Nanobody substitutions against holo-[acyl-carrier-protein] synthase

The starting design is a 118-residue nanobody that sits against a helical surface of holo-[acyl-carrier-protein] synthase from a Gammaproteobacteria bacterium. All structures and binding effects here are computed, not measured.

Target sequence: MIAGMGVDLAEVSRFAILLSRFGYRAAEKILGVEERDQFSSASRQDVFIAKRWAVKEAFGKALGTGIAQGVTLPQIQVCYGSSGEPGLVFDGAAEQVLSARNIDRHYVSISDERLADGSTLVCAVVILERSS

Starting design: QVQLVESGGGLVQAGGSLRLSCAASRSLSGNYLMGWYRQAPGKQRELVADIDDDGSTKYADSVKGRFTIARDNAKNTAYLQMNSLKPEDTAVYYCNALSIDEAGEQLWGQGTQVTVSS

Predicted complex (target, then binder):
């Protein structure tokens, strides 16, 4: 049974600005520990962080609360399976909320598109599911 | 919806001081950076100083030791104390807020003129 669904759009240029202004502190505020290692070696750090931000915001919308009530962006880490499929791992309040609501499955899709003006738009979708 | 309102600009003699204030019209949520940019005629806008919500600061080299940025999170206000002013500090000063929680959305103030005579 679907417990929630969220979609989020992110403009990559805003994250280039964040990286310029915050430096590595932007990564600390948005990314979990394992994601920060991957971020450090990414060829396009602005795209990397924009995609993760969009997924995490879509997750907050799927919960219905947004990123709130003790849930933070670093607690929601984007991971990839052996076939390249995106997924999520959770800790802290994010994990606790999912457990309390009997949410035991999630589905993630991410797409990006370079627009005619040269900007890049990211779209992320998160669906949350409970077995019963 | 949210507006940044600047005050404190004006005319001052070289060596003098001014204090700029920037207040958000309502509370800004989440992680955000407040700061000041300036633009002199015929020049590009440049960062002067910014301050994170935990008090971490960054300054342009040209103002280090003379300018101090501070913020009052309860009032959603940032302050720029400008000491030992030089004619080269003459510019329009803009307040800026940058939110991580709002996808890097920026808010800009209208600008306040600072003129340093020598």
């Amino acid at each position: 049974m679907i417990a929630g669904m969220g979609v989020d759009l992110a403009e990559v240029s805003r994250f280039a600005i964040l990286l310029s202004r915050f430096g590595y502190r932007a990564a600390e505020k948005i990314l979990g520990v394992e994601e920060r290692d991957q971020f450090s070696s990414a060829s396009r750090q602005d795209v990397f962080i924009a995609k993760r931000w969009a997924v995490k915001e879509a997750f907050g919308k799927a919960l219905g609360t947004g990123i709130a009530q003790g849930v933070t962006l670093p607690q929601i880490q984007v991971c990839y399976g052996s076939s390249g499929e995106p997924g999520l791992v959770f800790d802290g309040a994010a994990e606790q909320v999912l457990s309390a609501r009997n949410i035991d499955r999630h589905y993630v899709s991410i797409s990006d598109e370079r627009l005619a003006d040269g900007s890049t738009l990211v779209c992320a979708v998160v669906i949350l599911e409970r077995s019963s | 919806q949210v507006q940044l309102v600047e005050s404190g600009g004006g005319l001052v003699q070289a060596g003098g001081s001014l204090r700029l204030s920037c207040a958000a019209s309502r509370s800004l949520s989440g992680n955000y950076l407040m700061g000041w940019y300036r633009q002199a005629p015929g020049k590009q806008r440049e960062l002067v100083a910014d301050i994170d919500d935990d008090g971490s600061t960054k300054y342009a080299d040209s103002v280090k030791g003379r300018f101090t940025i501070a913020r009052d999170n309860a009032k959603n206000t940032a302050y720029l104390q400008m000491n030992s002013l030089k004619p080269e500090d003459t510019a329009v000063y803009y307040c800026n807020a940058l939110s991580i929680d709002e996808a890097g959305e920026q808010l800009w103030g209208q600008g306040t003129q600072v003129t340093v005579s020598s």

Numbering is sequential along each chain, with no antibody scheme applied. Binder Asp50, Asp52, Asp53 and Asp54 in CDR2 form salt bridges with a basic patch of target Arg21, Arg25 and Lys29. Binder Leu33, Leu98 and Ile100 gather around target Phe22, and CDR3 reaches target Trp53. Each round alters the parent sequence, the best design so far.

Round 1 changes serine 56 to isoleucine in CDR2. Against the target, this form is predicted to perform on a par with the parent sequence. Ser56 only grazes target Arg25, whereas Ile56 rests against it, and binder Asp54 gains a salt bridge to target Lys29. These contacts bring no clear advantage, so serine stays.

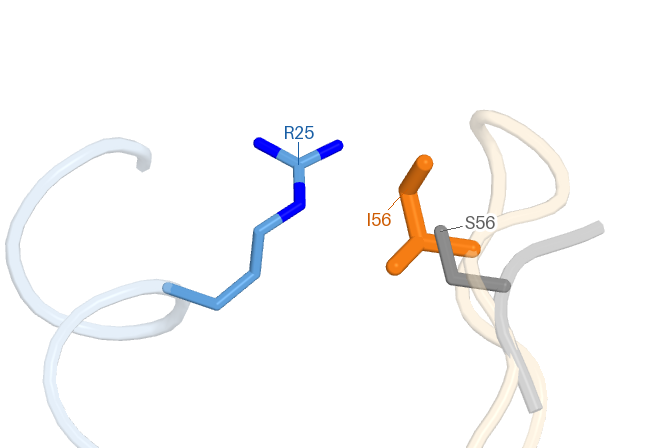
Serine 56 to isoleucine beside target Arg25, with the old side chain gray, the new one orange and the target blue. These views use one predicted model apiece and draw its polar contacts as dashes; the text goes by what most predictions agree on, which may be fewer bonds.

Round 2 changes alanine 103 to glycine and glutamate 105 to arginine in CDR3. The predicted affinity conferred by the pair exceeds that of the parent sequence. Position 103 trades packing against target Trp53 for a backbone hydrogen bond to target Arg14, perhaps helped by glycine's flexibility. Glu105 hardly met Arg14, and Arg105 puts a normally unfavorable like charge near it. Neither substitution can be credited alone, and both are carried forward.

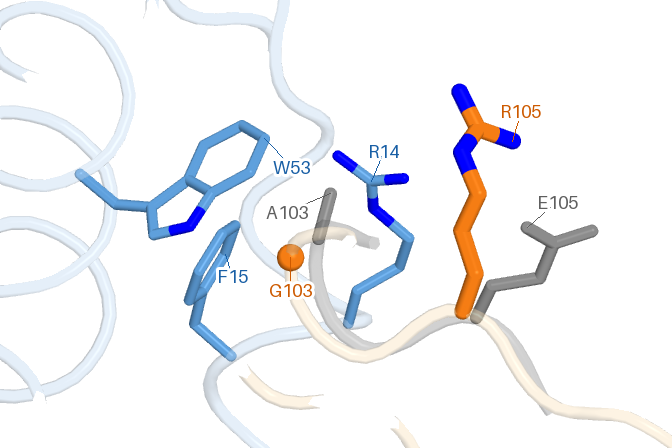
Alanine 103 to glycine and glutamate 105 to arginine, with target Arg14, Phe15 and Trp53.

Round 3 changes isoleucine 100 to valine in CDR3. The prediction on this target: a probable wash. Valine, one carbon smaller, still lies against target Phe22, Lys29 and Ile30, which may be enough here, although the backbone hydrogen bond to target Trp53 goes. Ile100 stays.

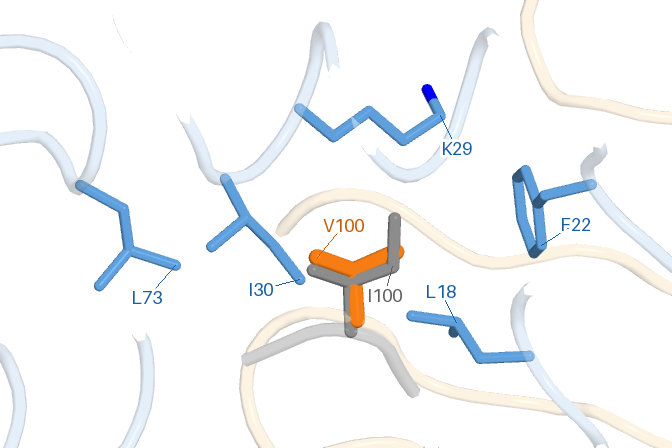
Isoleucine 100 to valine, with target Phe22, Lys29 and Ile30.

Round 4 changes asparagine 31 to glutamine in CDR1. For the modelled complex, this is an affinity-neutral change. The longer amide turns a glancing contact with target Lys29 into packing, apparently to little effect, and is not kept.

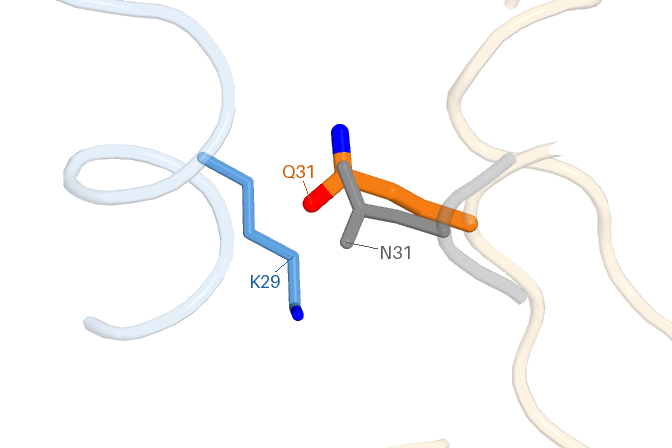
Asparagine 31 to glutamine, with target Lys29.

Round 5 changes glycine 104 to aspartate in CDR3. Predicted binding strength seems far lower than for the parent sequence. Gly104 only brushes target Arg14 and Leu18, and the variant cannot be placed reliably on the target. An acid near arginine might look attractive, but the loop may need glycine's small size or backbone freedom.

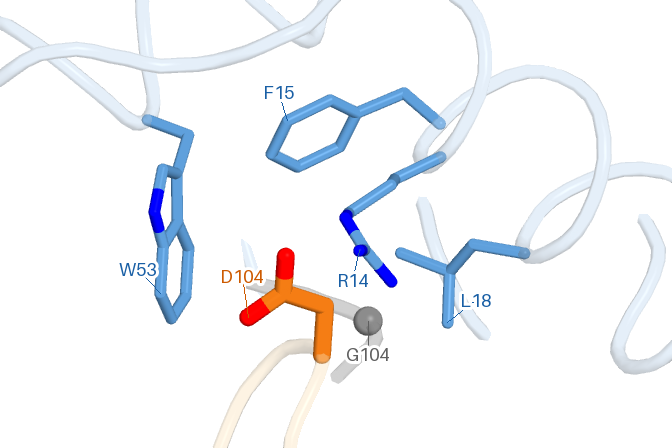
Glycine 104 to aspartate, with target Arg14 and Leu18.

Round 6 changes lysine 58 to isoleucine in CDR2 and leucine 98 to methionine in CDR3. This form is predicted to perform far worse than the parent sequence. Lys58 had hydrogen-bonded to the backbone of target Ser20, which an isoleucine side chain cannot do, and Leu98 had nestled against target Leu18, Arg21 and Phe22. The variant has no dependable binding geometry, and either substitution could be responsible.

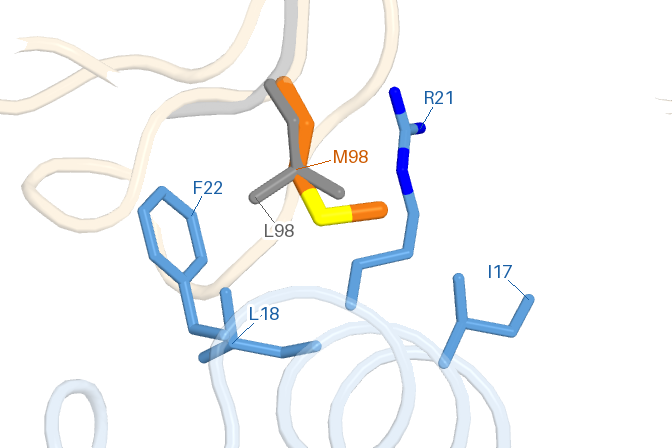
Leucine 98 to methionine, with target Leu18, Arg21 and Phe22.

Round 7 changes glycine 104 to tyrosine. Its computed affinity trails that of the parent sequence by a wide margin. Glycine's light contact with target Arg14 and Leu18 again gives way to an uncertain placement. Since an acid and an aromatic ring both fare badly, the likely problem is room or loop shape.

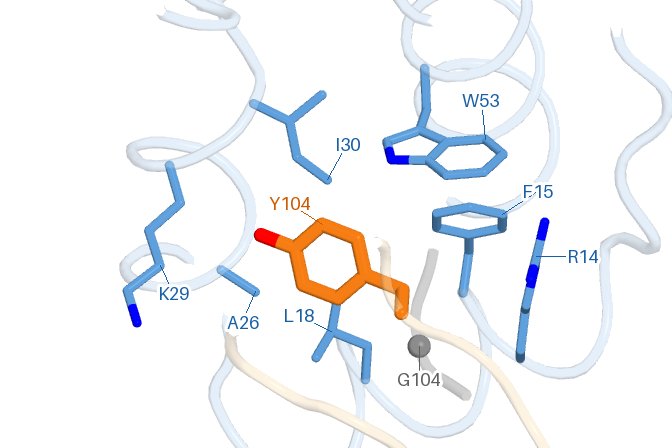
Glycine 104 to tyrosine, with target Arg14, Leu18 and Trp53.

Round 8 again changes serine 56 to isoleucine, now alongside Gly103 and Arg105. The prediction on the target: a probable improvement. In this parent Ser56 hydrogen-bonds to target Arg25, and isoleucine packs there instead, plausibly along the arginine's hydrocarbon stem. Binder Lys58 gains a hydrogen bond to the backbone of target Arg21, while binder Asp52 loses its salt bridge to target Lys29. Ile56 is carried forward, and the contrast with round 1 suggests that its value depends on the rest of the binder.

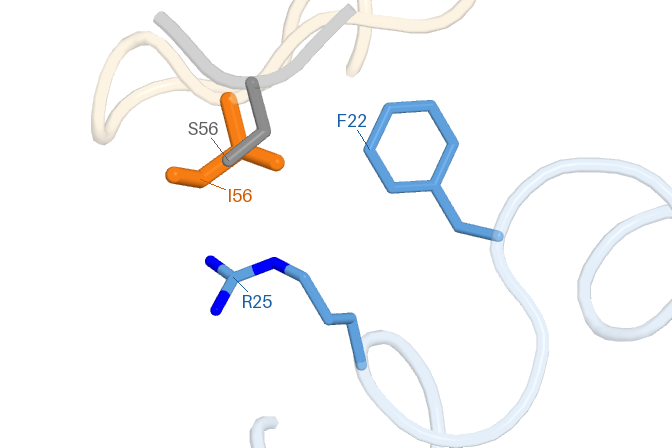
Serine 56 to isoleucine, with target Phe22 and Arg25.

Round 9 changes leucine 98 to isoleucine. For the binder in complex with the target, the change is predicted to be affinity-neutral. Packing at this position widens from target Arg21 to include Leu18 and Phe22, but binder Asp53 loses its salt bridge to target Lys29 and binder Ile56 comes off target Arg25. Gains and losses may cancel, and Leu98 stays.

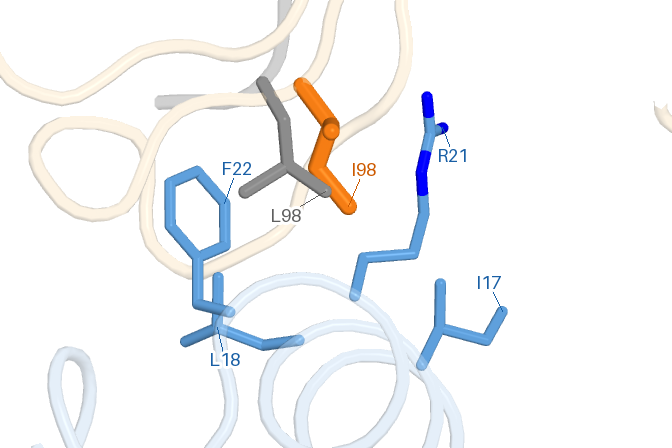
Leucine 98 to isoleucine, with target Leu18, Arg21 and Phe22.

Round 10 changes aspartate 52 to valine in CDR2 and glycine 103 to glutamine in CDR3. Modelled binding strength seems far lower than for the parent sequence. Asp52 had paired with target Arg25 and leaned on target Phe22 and Lys29, while the Gly103 backbone bonded to target Arg14. No trustworthy arrangement emerges for the variant. Lost charge, a stiffer loop or both could be the cause.

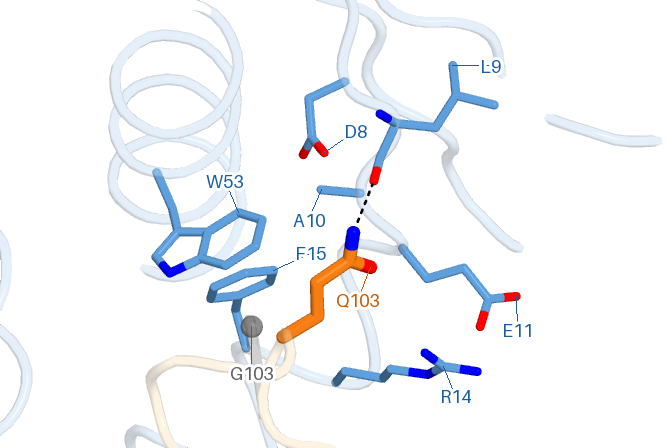
Glycine 103 to glutamine, with target Arg14, Phe15 and Trp53.

Round 11 changes serine 29 to phenylalanine in the binder's CDR1. Against the target, this form is predicted to perform far better than the parent sequence. Neither residue holds a lasting contact with the target, so the contacts do not explain the gain. The ring might help settle CDR1 against the nanobody's body, but that is conjecture. Phe29 is carried forward.

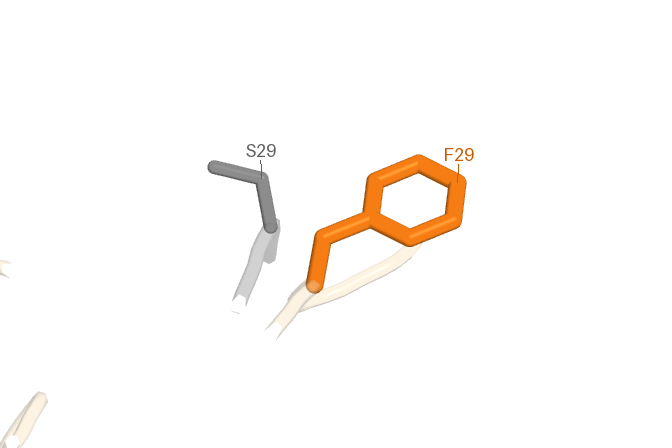
Serine 29 to phenylalanine, with no target residue close enough to draw.

Round 12 changes aspartate 53 to isoleucine in CDR2. The expected affinity falls far behind that of the parent sequence. Asp53 forms a salt bridge with target Lys29, whereas uncharged isoleucine finds no stable partner, and binder Ile100 loses contact with target Ala26. Framework Tyr37 gains packing and a hydrogen bond with target Arg21, apparently too little to replace the charge pair.

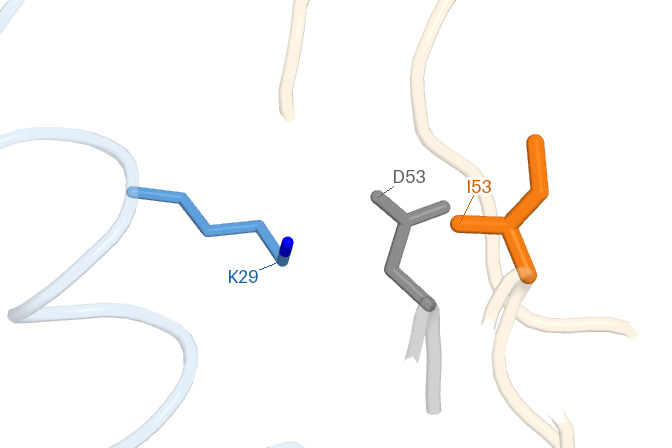
Aspartate 53 to isoleucine, with target Lys29.

Round 13 repeats isoleucine 100 to valine on the current parent sequence. The prediction on the target: a probable large impairment. Ile100 now fits against target Leu18, Ala26, Lys29 and Ile30, while valine keeps the last two and meets Phe22 in place of the others. Binder Ile56 and Lys58 also leave target Phe22. Since valine was tolerated in round 3, the extra carbon seems to matter in this particular seating.

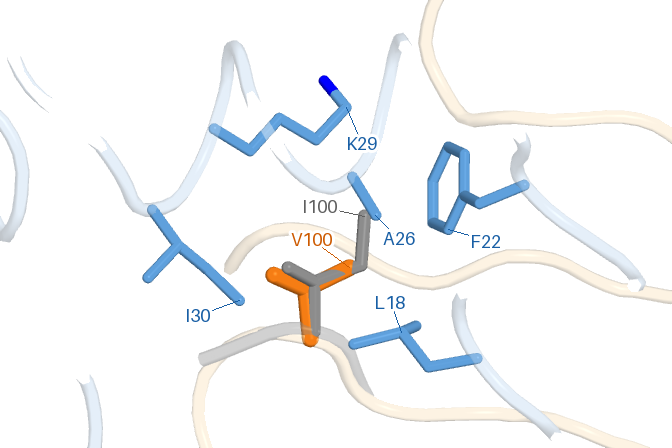
Isoleucine 100 to valine, with target Leu18, Phe22, Ala26, Lys29 and Ile30.

Round 14 changes aspartate 101 to alanine in CDR3. For the modelled complex, this is a strongly affinity-reducing change. A backbone hydrogen bond to target Trp53 fades to faint contact with target Trp53 and Glu57. Alanine has the same backbone atoms, so the aspartate side chain may act by shaping the loop. Binder Tyr37 and Gln106 gain hydrogen bonds to target Arg21, but some packing on target Phe22 and Ala26 is lost.

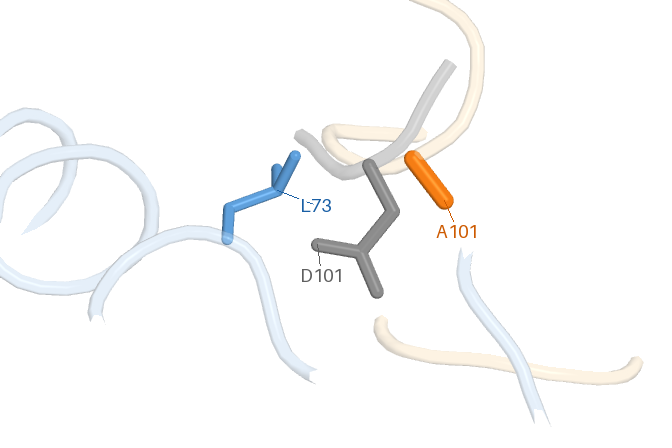
Aspartate 101 to alanine, with target Leu73.

Round 15 changes isoleucine 56 to glycine. Computed binding strength seems far lower than for the parent sequence. Isoleucine covers target Phe22 and Arg25, which glycine scarcely reaches. Binder Leu33, Lys58 and Ile100 also lose some packing, although binder Asn31 gains a hydrogen bond to target Lys29. Nonpolar bulk here probably helps seat the wider interface.

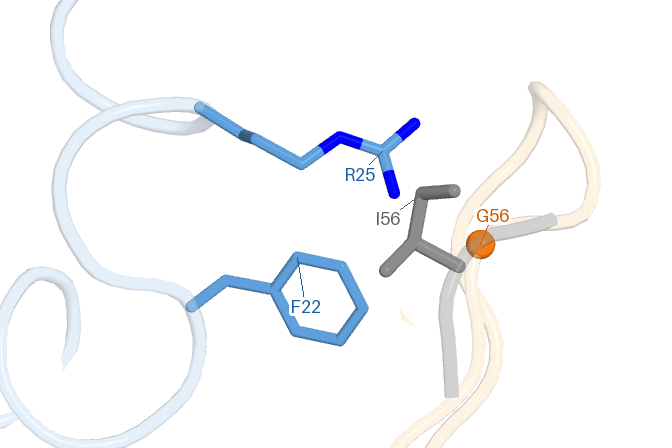
Isoleucine 56 to glycine, with target Phe22 and Arg25.

Round 16 changes aspartate 50 to threonine in CDR2. Against the target, this form is expected to perform far worse than the parent sequence. Asp50 forms a salt bridge with target Arg21 and touches target Phe22, and neutral threonine keeps neither contact. Binder Ile56 and Lys58 slip off Phe22 as binder Leu98 moves onto it, and Lys58 loses its hydrogen bond to target Ser20. The charge pair likely anchors this side of CDR2.

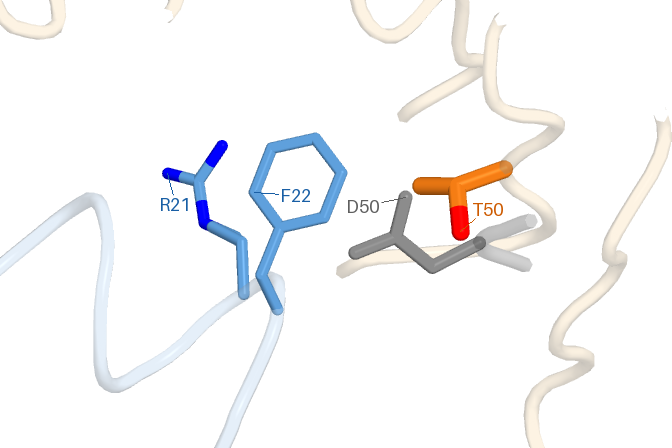
Aspartate 50 to threonine, with target Arg21 and Phe22.

Round 17 combines aspartate 53 to isoleucine with aspartate 101 to alanine. The predicted affinity conferred by the pair trails far behind that of the parent sequence. Position 53 loses its salt bridge to target Lys29, and position 101 its backbone hydrogen bond to target Trp53. Each substitution was costly alone, and neither rescues the other.

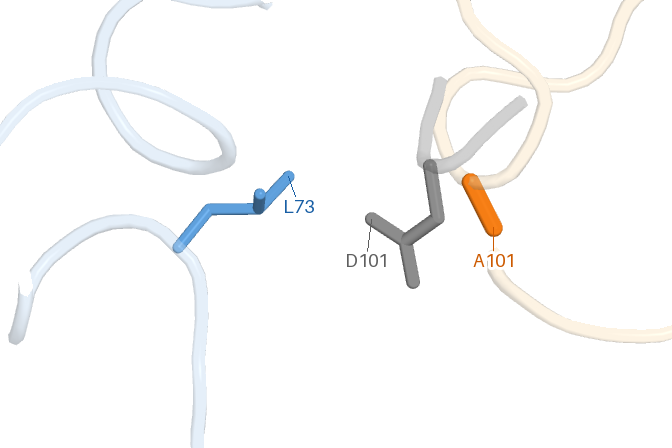
Aspartate 101 to alanine, with target Leu73.

Round 18 changes glutamate 102 to tryptophan in CDR3. For the modelled complex, this is an affinity-reducing change. Glu102 hydrogen-bonds through its backbone to target Arg14, whereas tryptophan merely skims target Trp53. Binder Leu98 and Ile100 replace Asp50 and Asp52 against target Phe22, and binder Asp53 loses its salt bridge to target Lys29. The bulky ring appears to shift the interface while gaining little contact itself.

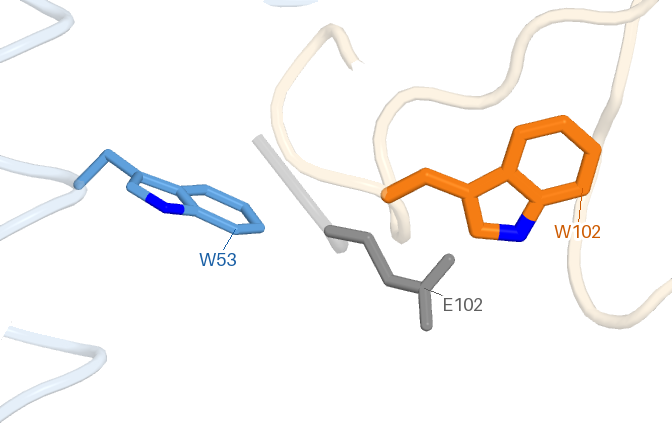
Glutamate 102 to tryptophan, with target Trp53.

The best design overall comes from round 11. It carries Phe29, Ile56, Gly103 and Arg105, has a confidently modelled interface, and is predicted to bind far better than the start.

Final design: QVQLVESGGGLVQAGGSLRLSCAASRSLFGNYLMGWYRQAPGKQRELVADIDDDGITKYADSVKGRFTIARDNAKNTAYLQMNSLKPEDTAVYYCNALSIDEGGRQLWGQGTQVTVSS

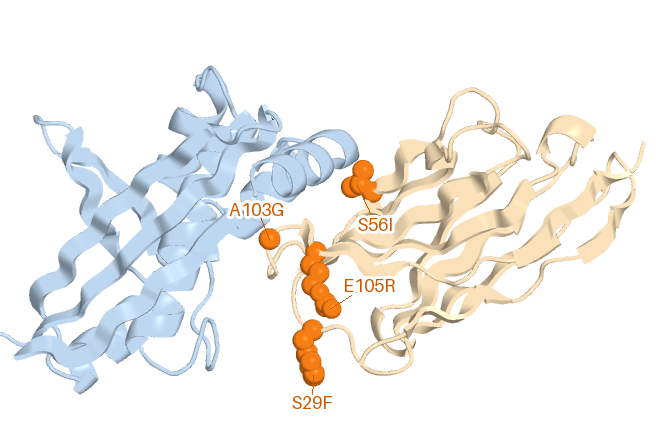
The final complex, with the target pale blue, the binder pale orange and side chains that differ from the start as orange spheres.

The predictions favor a binder that meets this target's positive charges with acids and covers the nonpolar surface between them. Aspartates at binder positions 50, 52, 53 and 54 pair with target Arg21, Arg25 and Lys29. Aliphatic side chains at binder positions 33, 56, 98 and 100 cover the surface around target Leu18 and Phe22, with isoleucine preferred at 56 and 100 in the final setting. Binder Asp101, Glu102 and Gly103 offer backbone hydrogen bonds to target Trp53 and Arg14, and phenylalanine is favored at binder position 29 despite lacking steady contact. The predictions argue against removing the acids at binder positions 50, 53 or 101, shrinking 56 or 100, placing tryptophan at 102, or giving Gly104 a side chain such as aspartate or tyrosine.